# Redesigning an antibody against a Listeria DUF1310 protein

The target is a DUF1310 family protein from Listeria.

Target sequence: MGLHRRRQTSEVNVVYSDEAKQVFNDDIKLIDTKAFIKEGIIQSYEVDKESIEPNPMGGILVALVINKDSALKLTYTLNKRNGSFKG

Starting antibody, with each chain numbered sequentially from its first residue: VH: QVQLVQSGSELKKPGASVRISCKASGYTSSTYNDNWVRQAPGQGLEWMGWIFDKLSLKTYAQAFTGRFVFSLDTSVNTAYLQINSLEAGDTAVYYCARRPGGDRSQLRYWGQGTLVTVSS VL: QSALTQPPSASGSPGQSVTISCTGTSSDIGDMPGESWYQQHPGSAPKLIIYEVSERPSGVPDRFSGSKSGNTASLTVSGLQAEDEADYYCSSLDKGPQVVFGGGTKLTVL

Co-folded model of the target and the binder:
């Protein structure tokens, strides 16, 4: 059983929000300045919905599957403060 | 309570190589990139570049695109800086600094620094 | 020439406030991440004290505050104490992945 004290729908809504998408996009483009174009190494990402869970110490844990490769995941802790997410 | 611990000081002759390690502890699983920062004696901070924990991605500042090599062994949470063909001008303290993925500070956690002295 | 300009020195007496400026000469830097400030005591590693212009990491006293107006970020140290004597560096992220530091300001507590 992979269930721990998950905050269900509200955590999912935060992860799929426009704000979270901007955090992911900005971080990925910082790492690969040509992300999402032909020359980039990172071509796509998809939220791993099953990875979404609350962190008992605060924030929301989430993984992004990179380039449709389930063995390549970037892991984030999202915290919302003053209208921006912090790691 | 992330802690970065660097290898000890080095005394080298010109032409030699050195490898500095930076071992992280207390860090929960998360995407990150490790930065290297140089500080020559009596001088300011100079960003050298970073290495990302995935995809073999690295970026070097222009001044550091030759003799400086970043590498990473994620199995032991350790980043490395190798400096080849050492010159007297490489004498400096070298810091590692880690940015957790999504962190807007860039250089949140710092190692204690490693002094490299290059002398004839 | 550095893209971030700081005064080389600043000073104040215990209990006073001191403000250190950091002015960009080019603003190619995007809206993420904002300006940061680092404190460095002699012989020690730099320590992050302000990020995103005005945010303090846990454990940094609230007498350290940051602000920005136009192309100038400012660090204010209020209630000045002897241990605040250190070098202070501002930093910003240039467009692309480049980290840029200011030249540093030596703060002396008289």
């Amino acid at each position: 059983m992979g269930l721990h004290r998950r905050r269900q729908t509200s955590e999912v809504n935060v992860v799929y929000s426009d704000e979270a998408k901007q955090v992911f996009n900005d971080d990925i483009k910082l790492i690969d300045t040509k992300a999402f174009i032909k020359e980039g190494i990172i071509q796509s990402y998809e939220v791993d919905k099953e990875s979404i869970e609350p962190n008992p110490m605060g924030g929301i844990l989430v993984a992004l599957v990179i380039n449709k490769d389930s063995a390549l995941k970037l892991t984030y802790t999202l915290n919302k403060r003053n209208g921006s997410f912090k790691g | 309570q992330v802690q970065l611990v660097q290898s000890g000081s080095e005394l080298k002759k010109p032409g030699a190589s050195v490898r500095i390690s930076c071992k992280a502890s207390g860090y929960t699983s998360s995407t990150y990139n490790d930065n290297w920062v140089r500080q020559a004696p009596g001088q300011g901070l100079e960003w050298m570049g970073w290495i990302f924990d995935k995809l073999s991605l690295k970026t070097y500042a222009q001044a550091f695109t030759g003799r400086f090599v970043f590498s990473l062994d994620t199995s032991v949470n350790t980043a490395y800086l190798q400096i080849n063909s050492l010159e007297a001008g490489d004498t400096a303290v070298y810091y590692c600094a880690r940015r957790p993925g999504g962190d807007r500070s860039q250089l949140r956690y710092w190692g204690q620094g490693t002094l490299v002295t290059v002398s004839s | 020439q550095s893209a971030l300009t700081q005064p080389p020195s600043a000073s104040g007496s215990p209990g006073q406030s001191v403000t250190i400026s950091c002015t960009g000469t080019s603003s190619d830097i995007g809206d993420m991440p904002g300006e940061s400030w680092y404190q460095q005591h002699p012989g020690s590693a730099p320590k992050l004290i302000i990020y995103e212009v005005s945010e303090r990491p846990s454990g940094v006293p609230d007498r350290f505050s940051g602000s920005k107006s136009g192309n100038t970020a400012s660090l204010t140290v209020s209630g000045l104490q002897a241990e605040d004597e250190a070098d202070y560096y501002c930093s910003s992220l240039d467009k692309g992945p480049q980290v840029v530091f200011g030249g540093g300001t030596k703060l002396t507590v008289l």

Both the structures and the binding outcomes below were judged in silico, from how well a model rated each interface, and nothing was measured in a lab.

## 1. Heavy-chain R99H, light-chain Y51K and G96N

When heavy-chain R99H was modeled with light-chain Y51K and G96N, the complex with the target was predicted to be strongly destabilized. Heavy-chain Arg99, in CDR-H3, had formed a salt bridge with the target's Asp27 and rested against its Leu30. Light-chain Tyr51, in the framework, only brushed the target's Lys86, and light-chain Gly96, in CDR-L3, only brushed Leu30 and Thr33. The model could not place the new binder reliably, so there are no new contacts to read. Histidine is smaller than arginine and less dependably charged, which may have weakened the pairing with Asp27. The starting antibody remained the baseline.

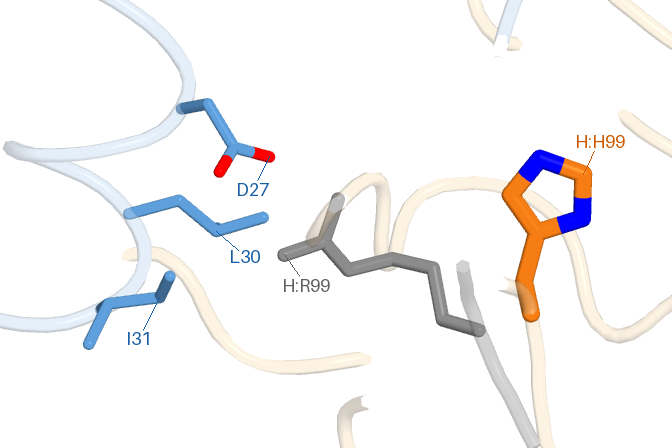
Heavy-chain R99H laid onto the earlier design's pose, with the old side chain in gray, the new one in orange and target residues Asp27, Leu30 and Ile31 in blue. Throughout, dashed lines are the polar contacts of just the one model drawn; the discussion ignores those that don't recur across predictions.

## 2. Heavy-chain L55P, light-chain E55Q and L93T

Swapped into the baseline together, the heavy-chain L55P, light-chain E55Q and light-chain L93T changes were predicted to impair binding badly. Heavy-chain Leu55, in CDR-H2, had sat among the target's Ile41, Ile42 and Leu72. Light-chain Glu55, in CDR-L2, had hydrogen-bonded to Asn82 and paired with Lys86, while light-chain Leu93, in CDR-L3, covered Leu30. No trustworthy placement came back for the replacements. One plausible factor is that glutamine has no charge to offer Lys86, though the three changes cannot be separated. The baseline stayed put.

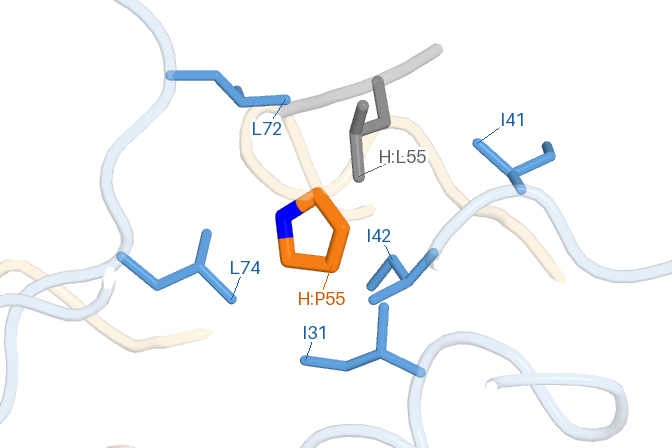
Heavy-chain L55P laid onto the earlier design's pose, near target residues Ile31, Ile41, Ile42, Leu72 and Leu74.

## 3. Light-chain Y51Q and P97V

For the binder carrying light-chain Y51Q and P97V, the association with the target was predicted to be heavily disfavored relative to the baseline. Light-chain Tyr51 had made only slight contact with the target's Lys86. Light-chain Pro97, in CDR-L3, had leaned on Thr33. The modeled position of the new binder was too uncertain to interpret, and the modest original contacts do not explain so large a drop. Neither change was kept.

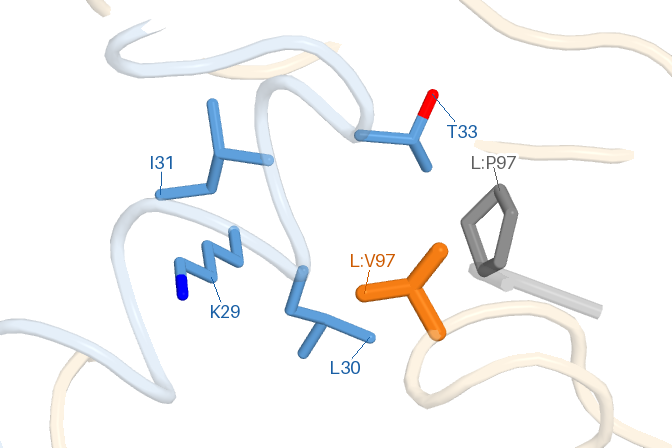
Light-chain P97V laid onto the earlier design's pose, near target residues Lys29, Leu30, Ile31 and Thr33.

## 4. Heavy-chain S29P, T31Y and G101Y, light-chain G96P

If I had to sum up heavy-chain S29P, T31Y and G101Y with light-chain G96P in a word, it'd be worse, and by a wide margin in the predictions. Heavy-chain Thr31, in CDR-H1, was the main contact at stake: it rested on the target's Leu74 and hydrogen-bonded to Thr75 through both its backbone and its side chain. Heavy-chain Ser29 and Gly101 and light-chain Gly96 made only passing contact. The new side chains could not be placed with any confidence. Tyrosine is far bulkier than threonine, so crowding at position 31 is a reasonable guess. The baseline was unchanged.

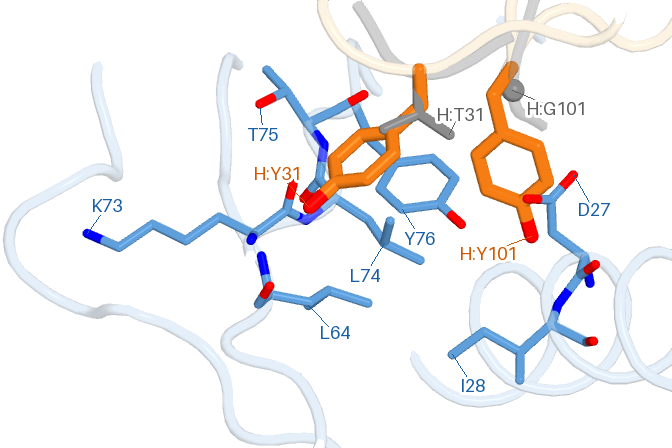
Heavy-chain G101Y and T31Y laid onto the earlier design's pose, near target residues Asp27, Ile28, Leu64, Lys73, Leu74, Thr75 and Tyr76.

## 5. Light-chain Y51E and G96Y

Light-chain Y51E and G96Y together likely make the binder looser than the baseline, according to the model. Glu51 lost the slight contact Tyr51 had with the target's Lys86. Tyr96 did the opposite of fading away: where glycine had only skimmed Leu30 and Thr33, tyrosine hydrogen-bonded to the backbone of Ile31 and lay against Ile31, Ile41 and Ile42. The whole binder also settled in a different pose. The new contacts do not explain the poorer prediction, and the baseline still stood.

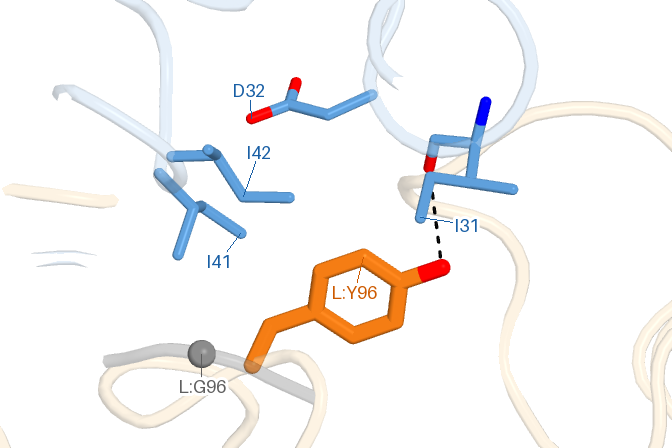
Light-chain G96Y, with the old binder laid onto the new pose, near target residues Ile31, Asp32, Ile41 and Ile42.

## 6. Heavy-chain D53N and G101F

When heavy-chain D53N and G101F were modeled together, the complex with the target was predicted to be stabilized. Residue 53, in CDR-H2, had no lasting contact with the target before or after. Residue 101, in CDR-H3, changed a great deal: glycine had only grazed the target, while phenylalanine covered Asp27, Ile31, Leu74 and Tyr76. Nearby, heavy-chain Ser30 gained a hydrogen bond to Thr75 and Arg104 a salt bridge with Asp27, while Gly102 lost its backbone hydrogen bond to Asp27. A large aromatic side chain probably suits this mostly greasy patch, although D53N was never tested apart. Both changes joined the baseline.

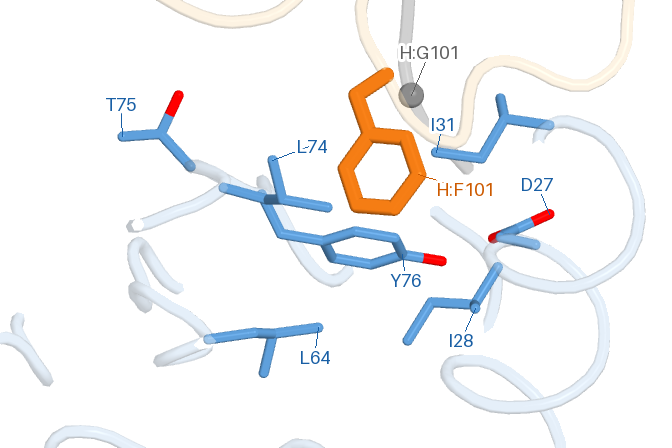
Heavy-chain G101F near target residues Asp27, Ile28, Ile31, Leu64, Leu74, Thr75 and Tyr76.

## 7. Heavy-chain F101R and G102H, light-chain G96F

Swapped into the new baseline, heavy-chain F101R and G102H with light-chain G96F were predicted to impair binding severely. Phe101 had been covering the target's Asp27, Ile31, Leu74 and Tyr76. Heavy-chain Gly102 touched Asp27, Tyr76 and Gly87 lightly, and light-chain Gly96 did the same to Leu30. The model gave no dependable position for the replacements. Arginine puts a charge where a greasy ring had been, which may fit poorly beside Ile31 and Leu74. The baseline kept Phe101, Gly102 and Gly96.

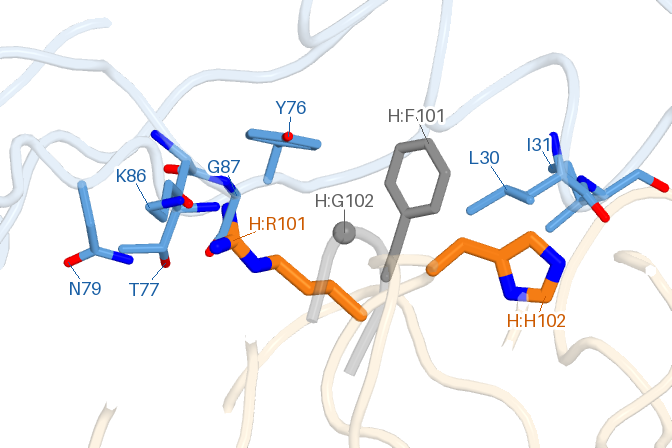
Heavy-chain F101R and G102H laid onto the earlier design's pose, near target residues Leu30, Ile31, Tyr76, Thr77, Asn79, Lys86 and Gly87.

## 8. Heavy-chain Q106K, light-chain G96N

For the binder carrying heavy-chain Q106K and light-chain G96N, the association with the target was predicted to be disfavored relative to the baseline. Heavy-chain Gln106, in CDR-H3, had barely met the target's Leu30, and Lys106 lay more fully against it. Light-chain Asn96 traded glycine's faint contact with Leu30 for an equally faint one with Thr33. Heavy-chain Phe101 even gained contact with Leu64. Nothing in these contacts accounts for the decline, and neither change was carried forward.

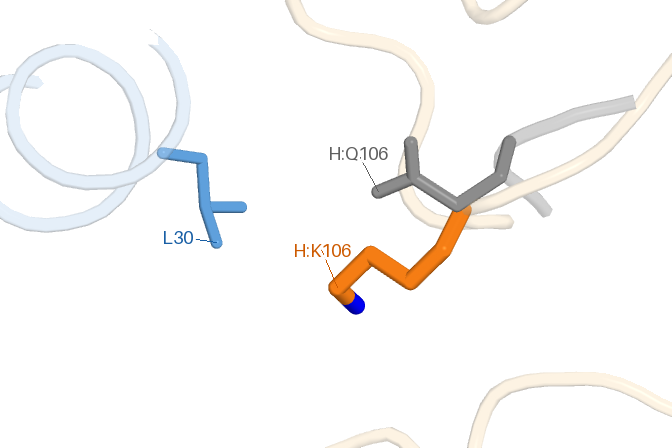
Heavy-chain Q106K near target residue Leu30.

## 9. Heavy-chain S56G and K58T, light-chain G96N

If I had to sum up heavy-chain S56G and K58T with light-chain G96N in a word, it'd be better, at least as predicted. Heavy-chain residues 56 and 58, both in CDR-H2, had no lasting target contact in either version, and light-chain Asn96 only skimmed Thr33. The shifts were in their neighbors. Heavy-chain Leu57 added contact with Asp32, Leu55 let go of Ile41, and light-chain Pro97 moved from Thr33 to Leu30. Any benefit is therefore probably indirect, and the contacts do not say which change supplied it. All three entered the baseline.

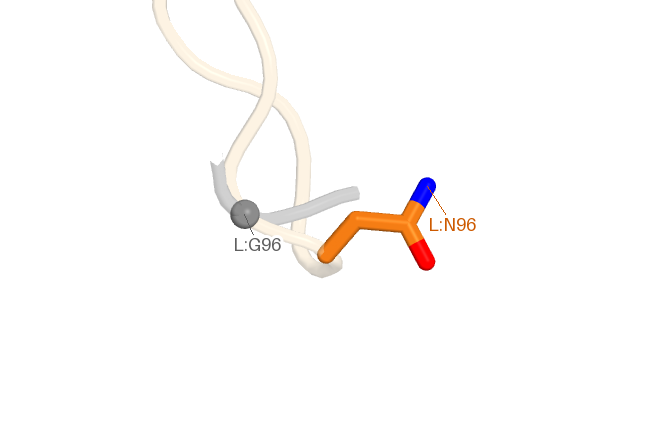
Light-chain G96N, with no target residue close enough to be drawn.

## 10. Heavy-chain P100N and Q106K

Heavy-chain P100N and Q106K likely make the binder looser than the baseline, in the model's view. Heavy-chain Pro100, in CDR-H3, had no lasting contact with the target, and neither did Asn100. Lys106 again lay against the target's Leu30, where Gln106 had made only faint contact. As in design 8, that extra contact did not bring a better prediction, and the contacts leave the reason open. The baseline kept Pro100 and Gln106.

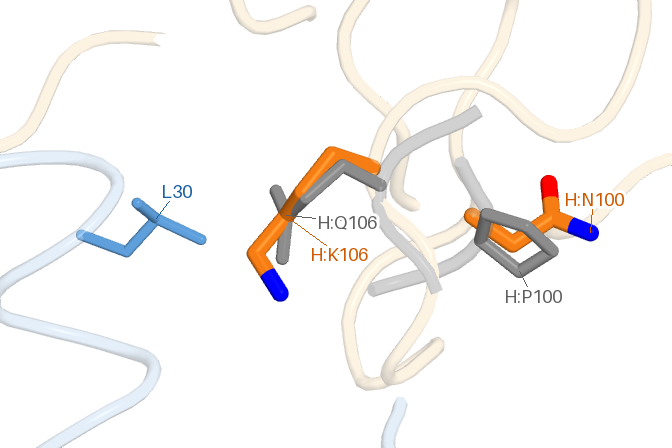
Heavy-chain Q106K and P100N near target residue Leu30.

## 11. Heavy-chain S30G, F52W, L57F and G102S

When heavy-chain S30G, F52W, L57F and G102S were modeled together, the complex with the target was predicted to be strongly destabilized. Ser30, in CDR-H1, had hydrogen-bonded to the target's Thr75, and Gly30 merely touched it. In CDR-H2, Trp52 kept Ile31 but exchanged Leu74 for Leu30, while Phe57 held the same neighbors as Leu57: Ile31, Asp32 and Ile41. Ser102 settled on Tyr76 and Thr77, and light-chain Leu93 lost Leu30. Glycine has no side chain to bond with Thr75, which may be part of the cost. None of the four was kept.

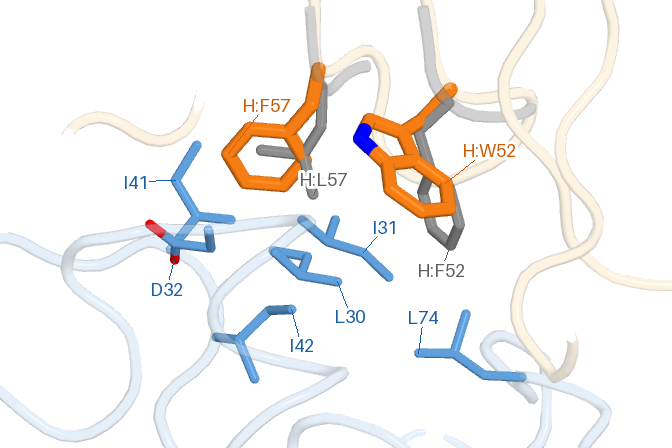
Heavy-chain L57F and F52W near target residues Leu30, Ile31, Asp32, Ile41, Ile42 and Leu74.

## 12. Heavy-chain F52A and D103P

Swapped into the baseline, the heavy-chain F52A and D103P changes were predicted to impair binding by a large margin. Phe52 had covered the target's Ile31 and Leu74, while Asp103, in CDR-H3, just reached Gly87. The new version had no reliable modeled position. Alanine is much smaller than phenylalanine and probably leaves that greasy surface exposed, though D103P may have contributed too. The baseline did not move.

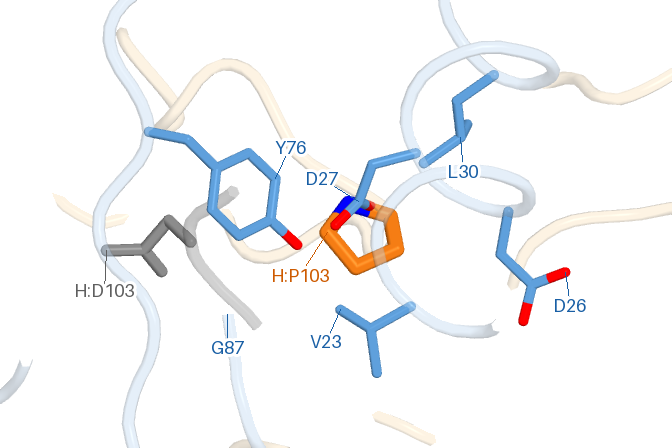
Heavy-chain D103P laid onto the earlier design's pose, near target residues Val23, Asp26, Asp27, Leu30, Tyr76 and Gly87.

## 13. Heavy-chain N33L, P100N, D103S and Q106K

For the binder carrying heavy-chain N33L, P100N, D103S and Q106K, the association with the target was predicted to be favored over the baseline. Leu33, in CDR-H1, touched the target's Ile31 as lightly as Asn33 had. Residues 100, 103 and 106 ended with no lasting contact. Elsewhere, heavy-chain Leu55 regained Ile41, Phe101 reached Ile28, and light-chain Glu52 formed a salt bridge with Arg81. P100N and Q106K had looked worse as a pair on this same baseline, so adding N33L and D103S seems to have made the difference, though which of the two mattered is unknown. All four were carried forward.

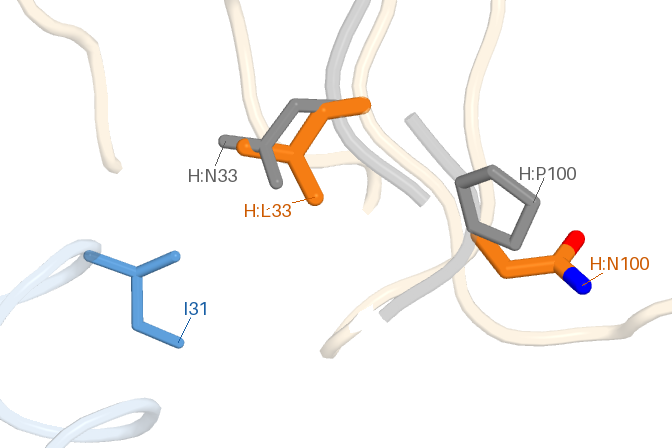
Heavy-chain N33L and P100N near target residue Ile31.

## 14. Heavy-chain T31I, light-chain P33N, Y51W and P97M

If I had to sum up heavy-chain T31I with light-chain P33N, Y51W and P97M in a word, it'd be worse, and the predicted gap was large. Heavy-chain Thr31 had hydrogen-bonded to the target's Thr75 and rested on Leu74, but Ile31 kept only Leu74. Light-chain Asn33, in CDR-L1, made weaker contact with Lys86 than Pro33 had. Trp51 lost a faint touch on Arg81, and Met97 held Leu30 while adding Asp26. Isoleucine's side chain cannot hydrogen-bond, which likely cost the grip on Thr75. The baseline stood.

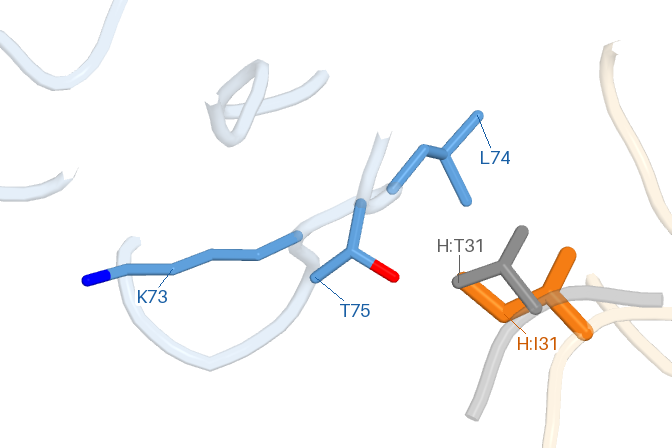
Heavy-chain T31I near target residues Lys73, Leu74 and Thr75.

## 15. Heavy-chain S29M, F52P and L57M

Heavy-chain S29M, F52P and L57M likely make the binder much looser than the baseline, by the model's reckoning. Ser29 had only skirted the target's Thr75. Phe52 had covered Ile31 and Leu74, and Leu57 had rested on Ile31, Asp32 and Ile41. No believable placement emerged for the new trio. Proline is smaller than phenylalanine and lacks its aromatic ring, so poorer cover at position 52 is one possible reason. The baseline was retained.

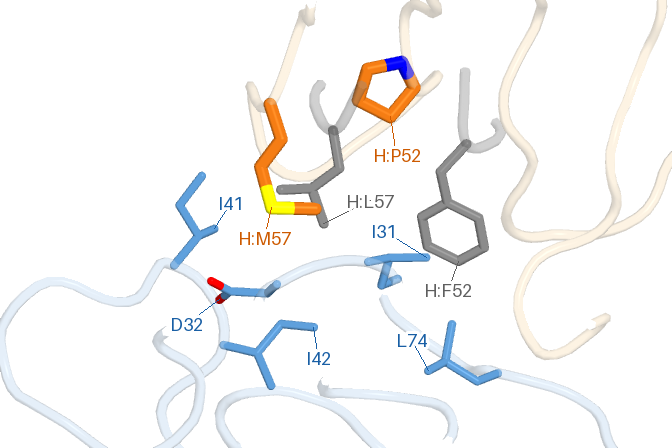
Heavy-chain L57M and F52P near target residues Ile31, Asp32, Ile41, Ile42 and Leu74.

## 16. Heavy-chain T31K and F101V, light-chain P33D and N96G

When heavy-chain T31K and F101V were modeled with light-chain P33D and N96G, the complex with the target was predicted to be strongly destabilized. The changes removed Thr31 from the target's Leu74 and Thr75, and Phe101 from Asp27, Ile28, Ile31, Leu74 and Tyr76. Light-chain Pro33 had rested on Lys86, and Asn96 had only skimmed Thr33. The resulting pose was too doubtful to read. Valine is much smaller than phenylalanine and probably covers less of this patch. Nothing was carried forward.

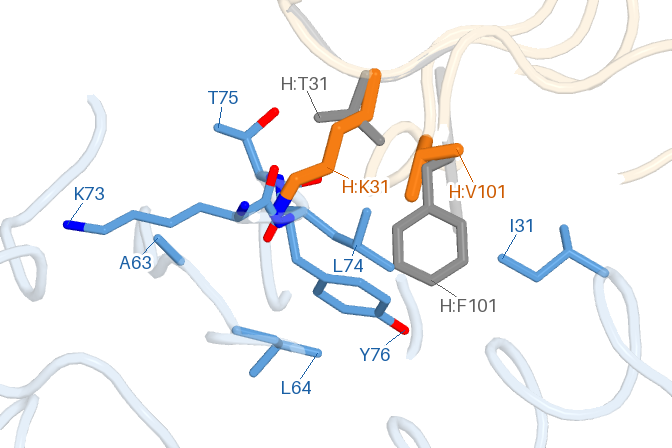
Heavy-chain F101V and T31K laid onto the earlier design's pose, near target residues Ile31, Ala63, Leu64, Lys73, Leu74, Thr75 and Tyr76.

## 17. Heavy-chain T31L, F52V and T59V, light-chain E52Q

Swapped into the baseline, heavy-chain T31L, F52V and T59V with light-chain E52Q were predicted to impair binding greatly. Leu31 spread over the target's Ile66, Leu72, Lys73 and Leu74 and bonded to Lys73 backbone to backbone, but gave up Thr75. Val52 only grazed Ile31, and Val59, in CDR-H2, was just as marginal as Thr59. Light-chain Gln52 swapped the salt bridge with Arg81 for a hydrogen bond to the backbone of Gly87. Valine's smaller side chain may explain the weaker cover at position 52. The baseline remained design 13.

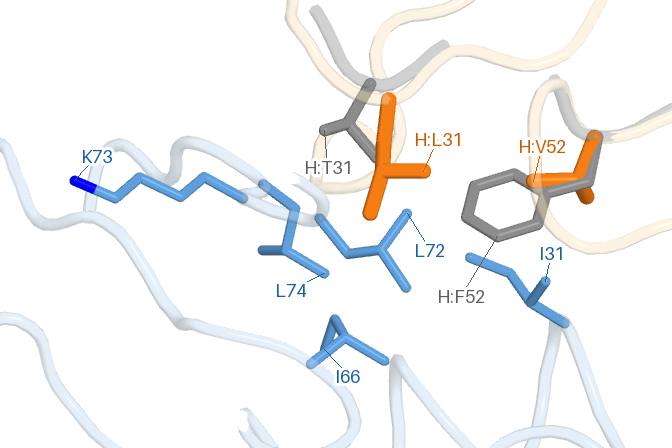
Heavy-chain T31L and F52V, with the old binder laid onto the new pose, near target residues Ile31, Ile66, Leu72, Lys73 and Leu74.

## The overall best

Design 13 finished as the best of the series, and its predicted binding was far better than that of the starting antibody.

Final antibody, heavy and light chains: VH: QVQLVQSGSELKKPGASVRISCKASGYTSSTYLDNWVRQAPGQGLEWMGWIFNKLGLTTYAQAFTGRFVFSLDTSVNTAYLQINSLEAGDTAVYYCARRNFGSRSKLRYWGQGTLVTVSS VL: QSALTQPPSASGSPGQSVTISCTGTSSDIGDMPGESWYQQHPGSAPKLIIYEVSERPSGVPDRFSGSKSGNTASLTVSGLQAEDEADYYCSSLDKNPQVVFGGGTKLTVL

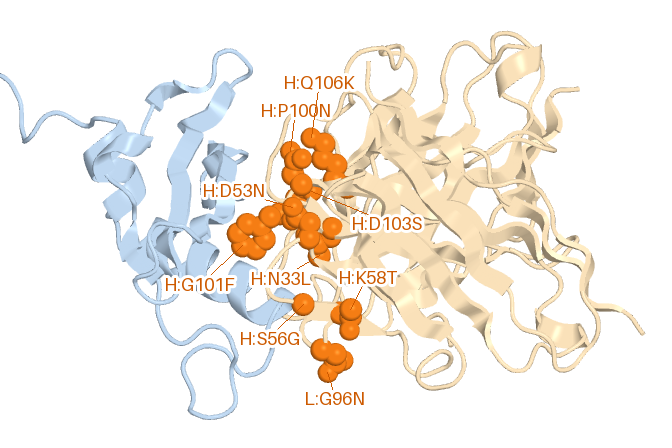
The whole final complex, with the target in pale blue, the binder in pale orange and the side chains that differ from the start as orange spheres.

## What this target wants from a binder

The predictions favor a greasy heavy-chain surface over the target's Ile31, Ile41, Ile42, Leu72 and Leu74. Heavy-chain position 52 should stay phenylalanine: tryptophan, alanine, proline and valine all appeared in much poorer designs. Leucine is the safer choice at 55 and 57, and phenylalanine at 101, where arginine and valine fared badly in company.

Beside that surface, Thr75 appears to want small, polar partners. Heavy-chain Ser30 and Thr31 supply them, and every replacement tried at 31 was larger and came with a steep predicted loss. Charge matters at the edges: an arginine from CDR-H3 for Asp27, and light-chain Glu52 for Arg81. Light-chain Leu93 and Pro97 are worth keeping over Leu30, and no change at light-chain Tyr51 appeared in an improved design.

Most of these changes were tested in groups, so these are leanings, not proofs. Light-chain G96N and heavy-chain P100N and Q106K each appeared in both better and worse designs, so their value seems to depend on their company. Added contact alone was also a poor guide, as light-chain G96Y showed.